Design review of a minibinder against a Pseudomonas DUF2513 domain-containing protein

Target sequence: MRRNKDIALQLLNILAEEPGGFAIQRYELRQEFVNSALSSGLGISDLRRVADYHLHILETAGFVKLTKDEEIKGWSQSDYFQMTWAGHDYLECNSPGYIPEK

Starting binder sequence: SSLFSDEEIDSLASPLQQIIEFVRKNGGSSSDIKQAIRSFMHLIMKLAHENGYSEEEGEDLVEMVLNRVKKQ

Modelled complex:
Amino acid sequence: MRRNKDIALQLLNILAEEPGGFAIQRYELRQEFVNSALSSGLGISDLRRVADYHLHILETAGFVKLTKDEEIKGWSQSDYFQMTWAGHDYLECNSPGYIPEK
Amino acid sequence: SSLFSDEEIDSLASPLQQIIEFVRKNGGSSSDIKQAIRSFMHLIMKLAHENGYSEEEGEDLVEMVLNRVKKQ
């Protein structure tokens, strides 16, 4: 599967819009993405895989932090994602109308 | 499909609606309400896990409960 920058930025934007910077569970993040991409012609299972792939590469890049849900062990869908400082920088630098800071 | 009965969905949706109303009546913000919903959905997933449902079935249950509350 190839990295799609627009999908990665969309997932980061969902996290950035969260009041208080709270962590969001994987299933909620996936559902927000799936709902936005229903017109793509891809099935829900495929869209969930696309979201999971991008969450994984965002995590390995250090743009989001994955925390396992210790109360519901073995269910990756209840794991949490939270924006990092580097994720905010990446989102801001790649947003329309970006103006470099001095 | 009808994996969960209307009675099962309603038994979860009714307490959630009461929680939402309580938070709103006590001056809670939309963010406070969103966090209360998240906590309740996490509890639903935990119950589904403890009762031997699959991950997908737990996710479906959460979605069905949320949809029932939104219609009310």

All structures and outcomes described here come from model predictions, and none has been measured in an experiment.

1. The first variant changes Gln35 to Glu in the binder's second helix, where the glutamine hydrogen bonds to the target's Glu18 and rests against its Phe22. The ranking is essentially unchanged, and the starting design remains the parent sequence. Glu35 gives up both contacts and places a negative charge near Glu18. Elsewhere, binder Lys46 loses its salt bridge, while binder Met41 and Met45 gain packing against the target's Tyr27 and Gln77. These shifts may offset one another, or the glutamine may contribute little.

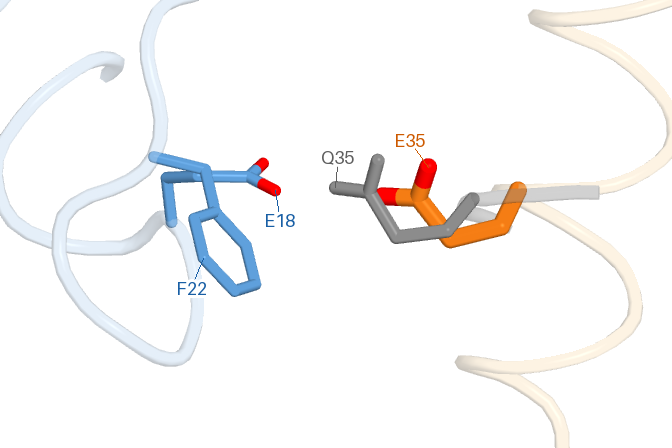
Gln35 to Glu near target Glu18 and Phe22, with the old side chain in gray, the new one in orange and target residues in blue. The close-ups each come from a single predicted structure, whose polar contacts are dashed; a bond that most other predictions lack is treated as absent in the text.

2. Glu55 to Arg reverses a charge in the binder's third helix. The glutamate lies against the target's Trp75 and Gln77 and hydrogen bonds to the backbone of Ser76, all in one loop. The result is a large predicted loss, and the substitution is dropped. The variant has no reliable modelled pose, so its contacts cannot be read. A carboxylate is well suited to accepting hydrogen bonds from backbone amides, and the longer, positive arginine probably cannot take over that role.

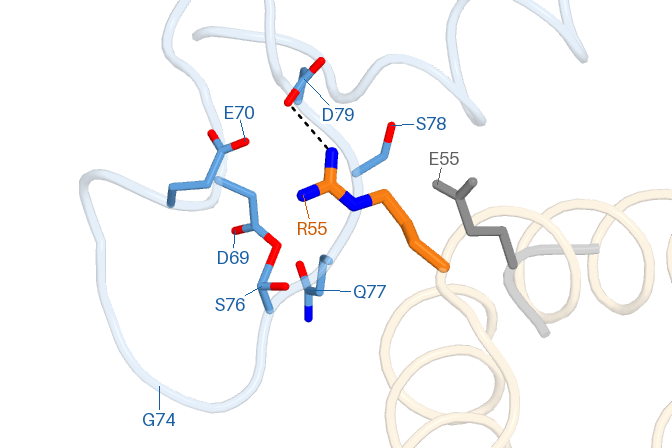
Glu55 to Arg, shown with target Asp69, Glu70, Gly74 and Ser76 through Asp79.

3. Next door, binder Glu56, which only grazes the target's Gln77, becomes Asp. This variant ranks level with the parent sequence and is not kept. Asp56 is just as marginal to the interface, so shortening the side chain while keeping its charge seems to matter little.

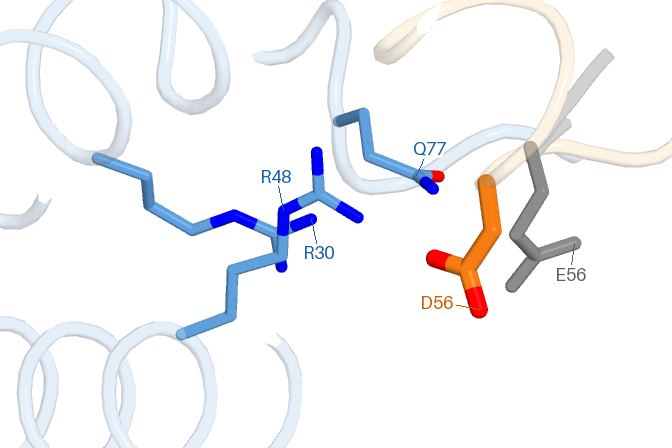
Glu56 to Asp, shown with target Arg30, Arg48 and Gln77.

4. Ala48 to Gly removes a methyl group from the binder's second helix at the edge of the target's Trp75. Neither a gain nor a loss is predicted, and the alanine stays. Gly48 remains on the fringe of Trp75, and binder Met45 picks up a contact with target Ser78. Glycine usually makes a helix less stable, but no such cost shows in this ranking.

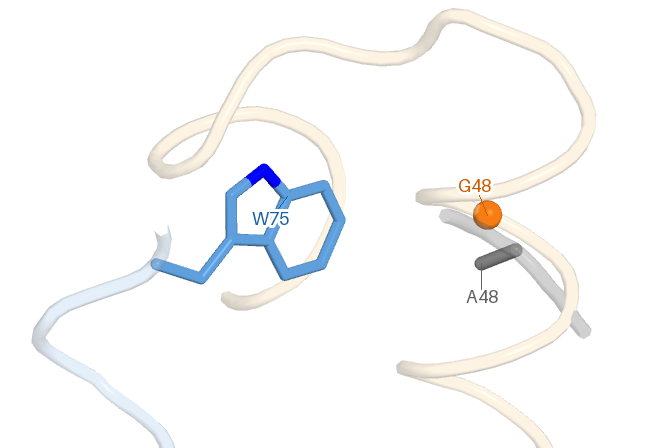
Ala48 to Gly beside target Trp75.

5. This variant combines Ser31 to Tyr in the binder's second helix with Tyr53 to Arg in the loop that follows it. The serine sits against the target's Pro19, and the tyrosine has only slight contact with its Trp75. Together they give a predicted gain, and the variant becomes the parent sequence. Tyr31 packs against both Glu18 and Pro19 and hydrogen bonds to Glu18, while Arg53 stays peripheral to Trp75. An aromatic ring with a hydroxyl plausibly suits a proline next to an acid, but neither substitution is tested alone, so the credit cannot be assigned.

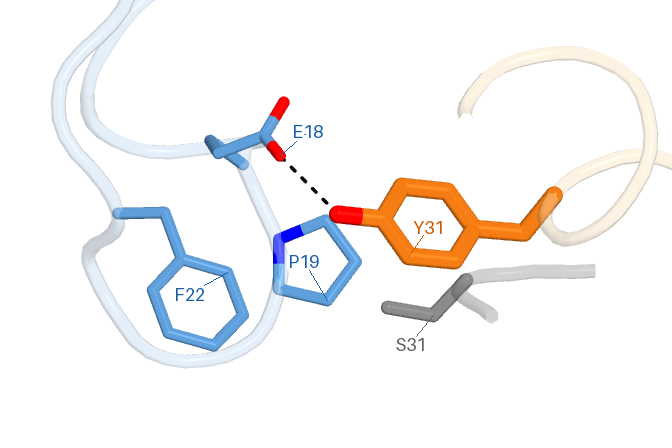
Ser31 to Tyr, shown with target Glu18, Pro19 and Phe22.

6. Binder Arg38, in the second helix, forms salt bridges with the target's Glu18 and Glu28 and also packs against Glu28. Changing Arg38 to Asn makes the design rank far worse, so the arginine is retained. The complex can no longer be modelled with confidence. Asparagine is short and neutral, and probably lacks both the reach and the charge to link the two glutamates.

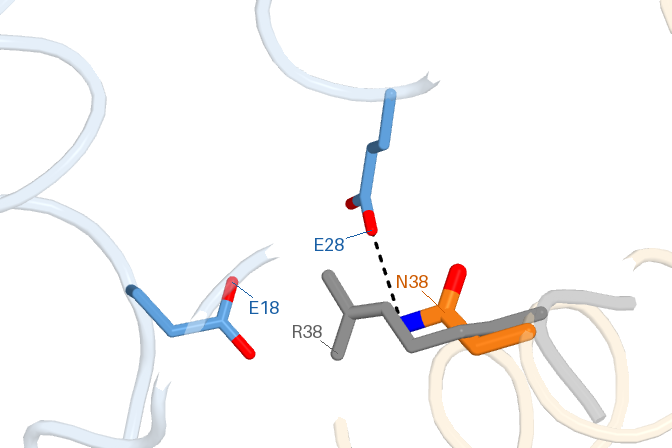
Arg38 to Asn, shown with target Glu18 and Glu28.

7. Gly58 to Ala adds a methyl group in the binder's third helix, where the glycine makes only glancing contact with the target's Trp75. The ranking holds steady, and the parent sequence is unchanged. Ala58 does pack against Trp75, but binder Ala48 loses its own packing on that ring, so one contact may simply replace another. New contacts from binder Met41 to target Tyr27 and from binder Glu63 to target Gln31 bring no net benefit either.

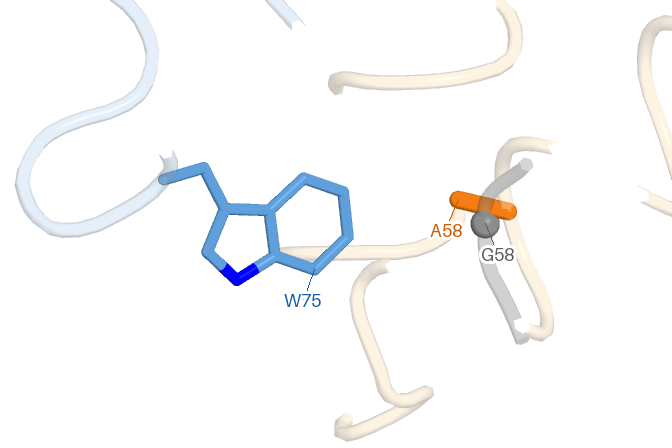
Gly58 to Ala beside target Trp75.

8. Lys34 to Glu reverses a charge in the binder's second helix. In the parent sequence this lysine is only loosely in touch with the target's Glu18, Glu28 and Glu32. A predicted loss follows, and the variant is set aside. Glu34 makes no lasting contact with the target, and binder Tyr31 loses its hydrogen bond and packing with Glu18. Repulsion from the acidic patch is the likely cause, since charge can act even where direct contact is slight.

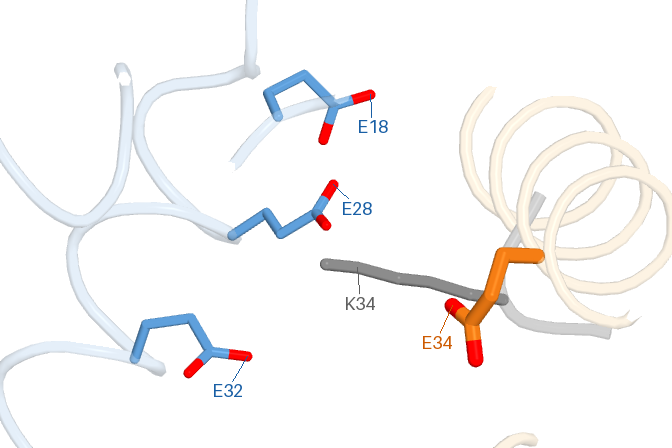
Lys34 to Glu, shown with target Glu18, Glu28 and Glu32.

9. Glu63 to Ala removes a side chain in the binder's third helix that forms a salt bridge with the target's Arg48. The variant ranks better and takes over as the parent sequence. Ala63 only brushes the target's Gln31 and Arg48, but target Tyr27 gains packing from binder Met41 and a backbone hydrogen bond involving binder His42. The salt bridge may be dispensable because binder Glu59 and Asp60 can also pair with Arg48, and the smaller residue may let the helices settle more favorably around Tyr27.

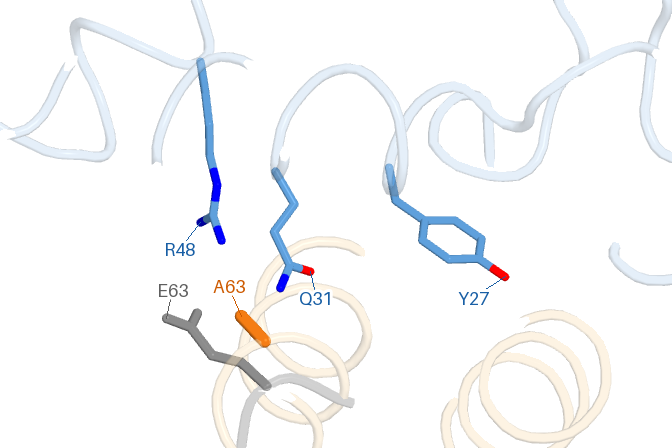
Glu63 to Ala, shown with target Tyr27, Gln31 and Arg48.

10. Near the end of the binder's third helix, Lys70 has no persistent contact with the target. Changing Lys70 to His leaves the ranking about where it was, and the lysine is kept. The histidine does not engage the target either, which suggests that this position lies outside the interface.

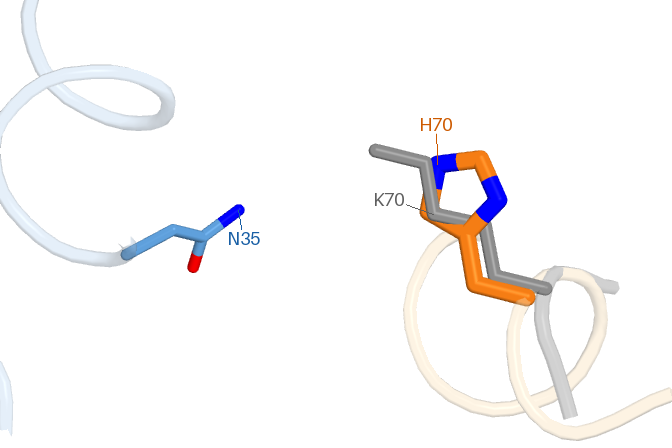
Lys70 to His, shown with target Asn35.

11. Glu55 to Trp puts a large aromatic side chain in place of the binder glutamate, which now hydrogen bonds to the backbone of both target Ser76 and Gln77 and packs against Trp75 and Gln77. The predicted loss is large, and the substitution is rejected. No dependable pose emerges. Like arginine, tryptophan is bulkier than glutamate and cannot mimic its carboxylate, so the loop probably needs that polar fit more than it needs extra hydrophobic surface.

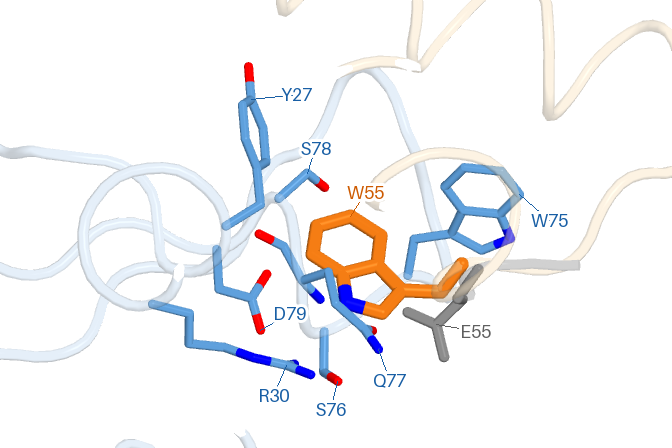
Glu55 to Trp, with the variant overlaid on the earlier design's pose, shown with target Tyr27, Arg30 and Trp75 through Asp79.

12. Arg38 to Asn is now made in the parent sequence carrying Ala63, where the binder arginine still bridges the target's Glu18 and Glu28. It ranks worse and is not carried forward. This time a pose is available: Asn38 hydrogen bonds to target Tyr27, binder Lys34 pairs with Glu28, and binder Met45 packs against Gln77. Binder Tyr31 leaves Glu18 and Pro19 for Phe22. The rearrangement apparently fails to make up for the arginine, which may also help hold Tyr31 in place.

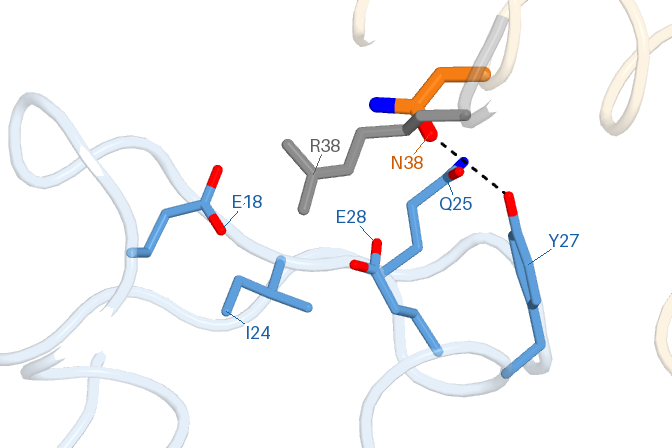
Arg38 to Asn, shown with target Glu18, Ile24, Gln25, Tyr27 and Glu28.

13. Arg38 to Gly removes the binder side chain that pairs with target Glu18 and Glu28 altogether. This brings a large predicted loss, and Arg38 stays. Gly38 scarcely reaches target Tyr27. Binder Lys34 again turns to Glu28, and binder Tyr31 again loses its hold on Glu18. Every replacement tried here points to a need for a long, positive side chain, and glycine may weaken the helix as well.

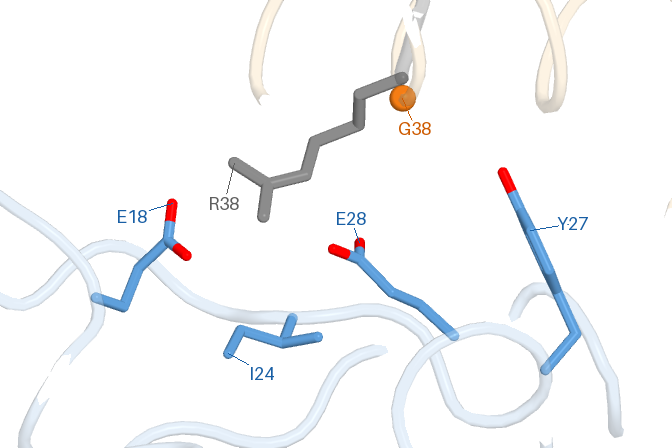
Arg38 to Gly, shown with target Glu18, Ile24, Tyr27 and Glu28.

14. Glu55 to Trp is paired with Asp60 to Glu, both in the binder's third helix. Glu55 holds the target loop from Trp75 to Gln77, and Asp60 forms a salt bridge with target Arg48. The pair ranks far worse than the parent sequence, and neither is adopted. The pose is too uncertain to interpret. Trp55 alone already gives a loss of this size, so the variant says little about Glu60 beyond its failure to rescue the design.

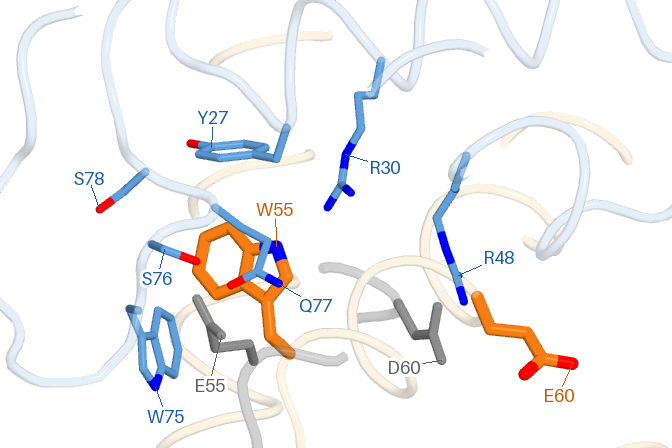
Glu55 to Trp and Asp60 to Glu, shown with target Tyr27, Arg30, Arg48 and Trp75 through Ser78.

15. Glu59 to Asp shortens an acid in the binder's third helix. The glutamate forms salt bridges with the target's Arg30 and Arg48 and packs against Tyr27, Arg48 and Gln77. A gain is predicted, and this becomes the parent sequence. Asp59 keeps only the Arg30 salt bridge and the Gln77 packing. Binder Met45 moves from target Trp75 to Gln77 and Ser78, binder Glu55 trades its bond to the Gln77 backbone for a further one to Ser76, and the backbone bond between binder His42 and target Tyr27 disappears. The shorter acid may seat the helix better against the loop, though these mixed changes do not clearly explain the gain.

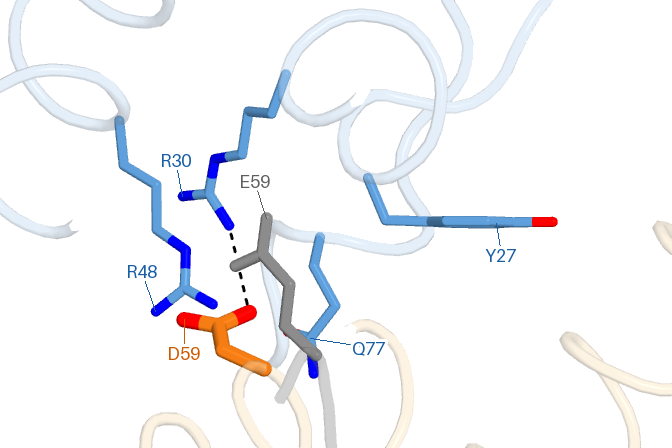
Glu59 to Asp, shown with target Tyr27, Arg30, Arg48 and Gln77.

16. Gly58 to Ser introduces a small polar side chain where the binder glycine just skims the target's Trp75 and Gln77. The design ranks better, and the serine joins the parent sequence. Ser58 packs against Trp75 and hydrogen bonds to Gln77. Binder Asp59 also bonds to Gln77 and binder Glu55 regains its bond to that residue's backbone, while binder His42 loses contact with target Ile72. Alanine at position 58 packed against Trp75 without a gain, so the hydroxyl is the likely difference, although the two were tried in different parent sequences.

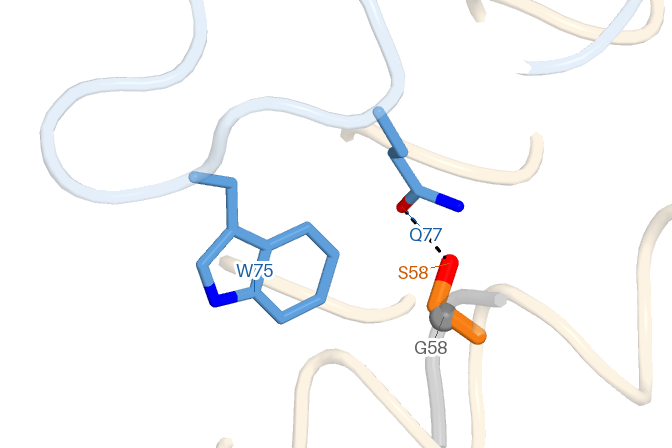
Gly58 to Ser, shown with target Trp75 and Gln77.

17. Asn67 to Ile places a hydrophobic residue late in the binder's third helix, where the asparagine lightly touches the target's Gln31 and Asn35. There is no appreciable change in rank, and the parent sequence stands. Ile67 only grazes Gln31, and this polar edge probably offers it little to bury against.

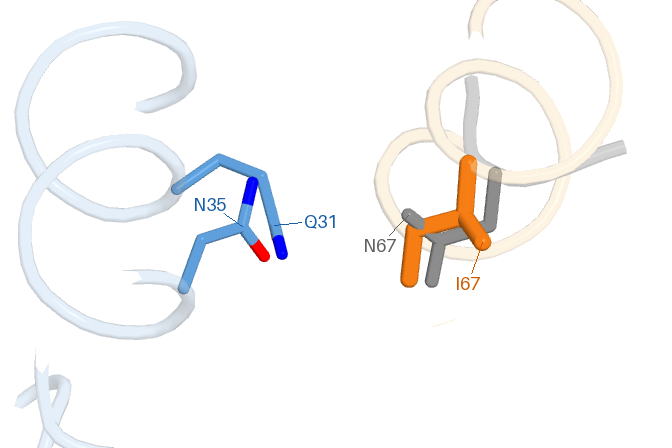
Asn67 to Ile, shown with target Gln31 and Asn35.

The best design is variant 16, which carries Ser31 to Tyr, Tyr53 to Arg, Gly58 to Ser, Glu59 to Asp and Glu63 to Ala. It ranks far better than the starting design, and its interface is predicted with confidence.

Final binder sequence: SSLFSDEEIDSLASPLQQIIEFVRKNGGSSYDIKQAIRSFMHLIMKLAHENGRSEEESDDLVAMVLNRVKKQ

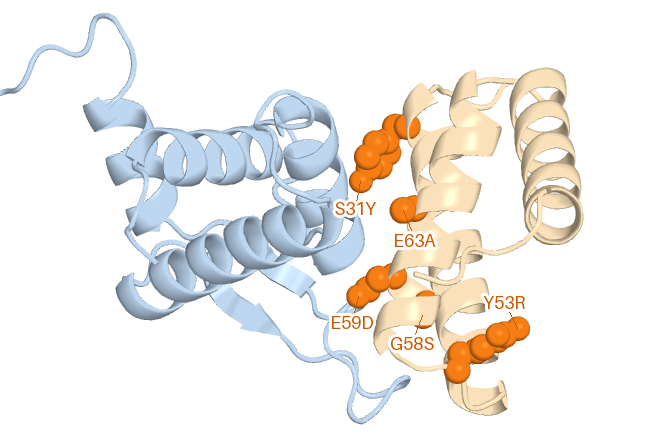
The final complex, with the target in pale blue, the binder in pale orange and the side chains that differ from the start as orange spheres.

The predictions favor a binder that meets the target's acidic patch at Glu18 and Glu28 with positive charge from its second helix. Binder position 38 needs the reach and charge of arginine, and position 34 does better with lysine than with an acid. Tyr31 fits alongside, against target Glu18 and Pro19, though its gain is seen only together with Arg53.

At the target loop from Trp75 to Ser78, the predictions favor precise polar contacts from the third helix: glutamate at binder position 55 for the loop backbone, a small hydroxyl side chain at 58 for Trp75 and Gln77, and a short acid at 59 for Arg30 and Gln77. Binder Asp60 pairs with target Arg48, and alanine is preferred to another acid at 63. Between the two regions, binder Met41, Met45, Val62 and Leu66 surround target Tyr27, while binder His42, Lys46 and His49 engage the target loop from Asp69 to Trp75. These latter positions are never substituted, so their importance rests on modelled contacts alone.

The changes to avoid are bulky or positive residues at binder position 55, short neutral ones at 38 and negative charge at 34. The substitutions tried at binder positions 35, 48, 56, 67 and 70 make little predicted difference.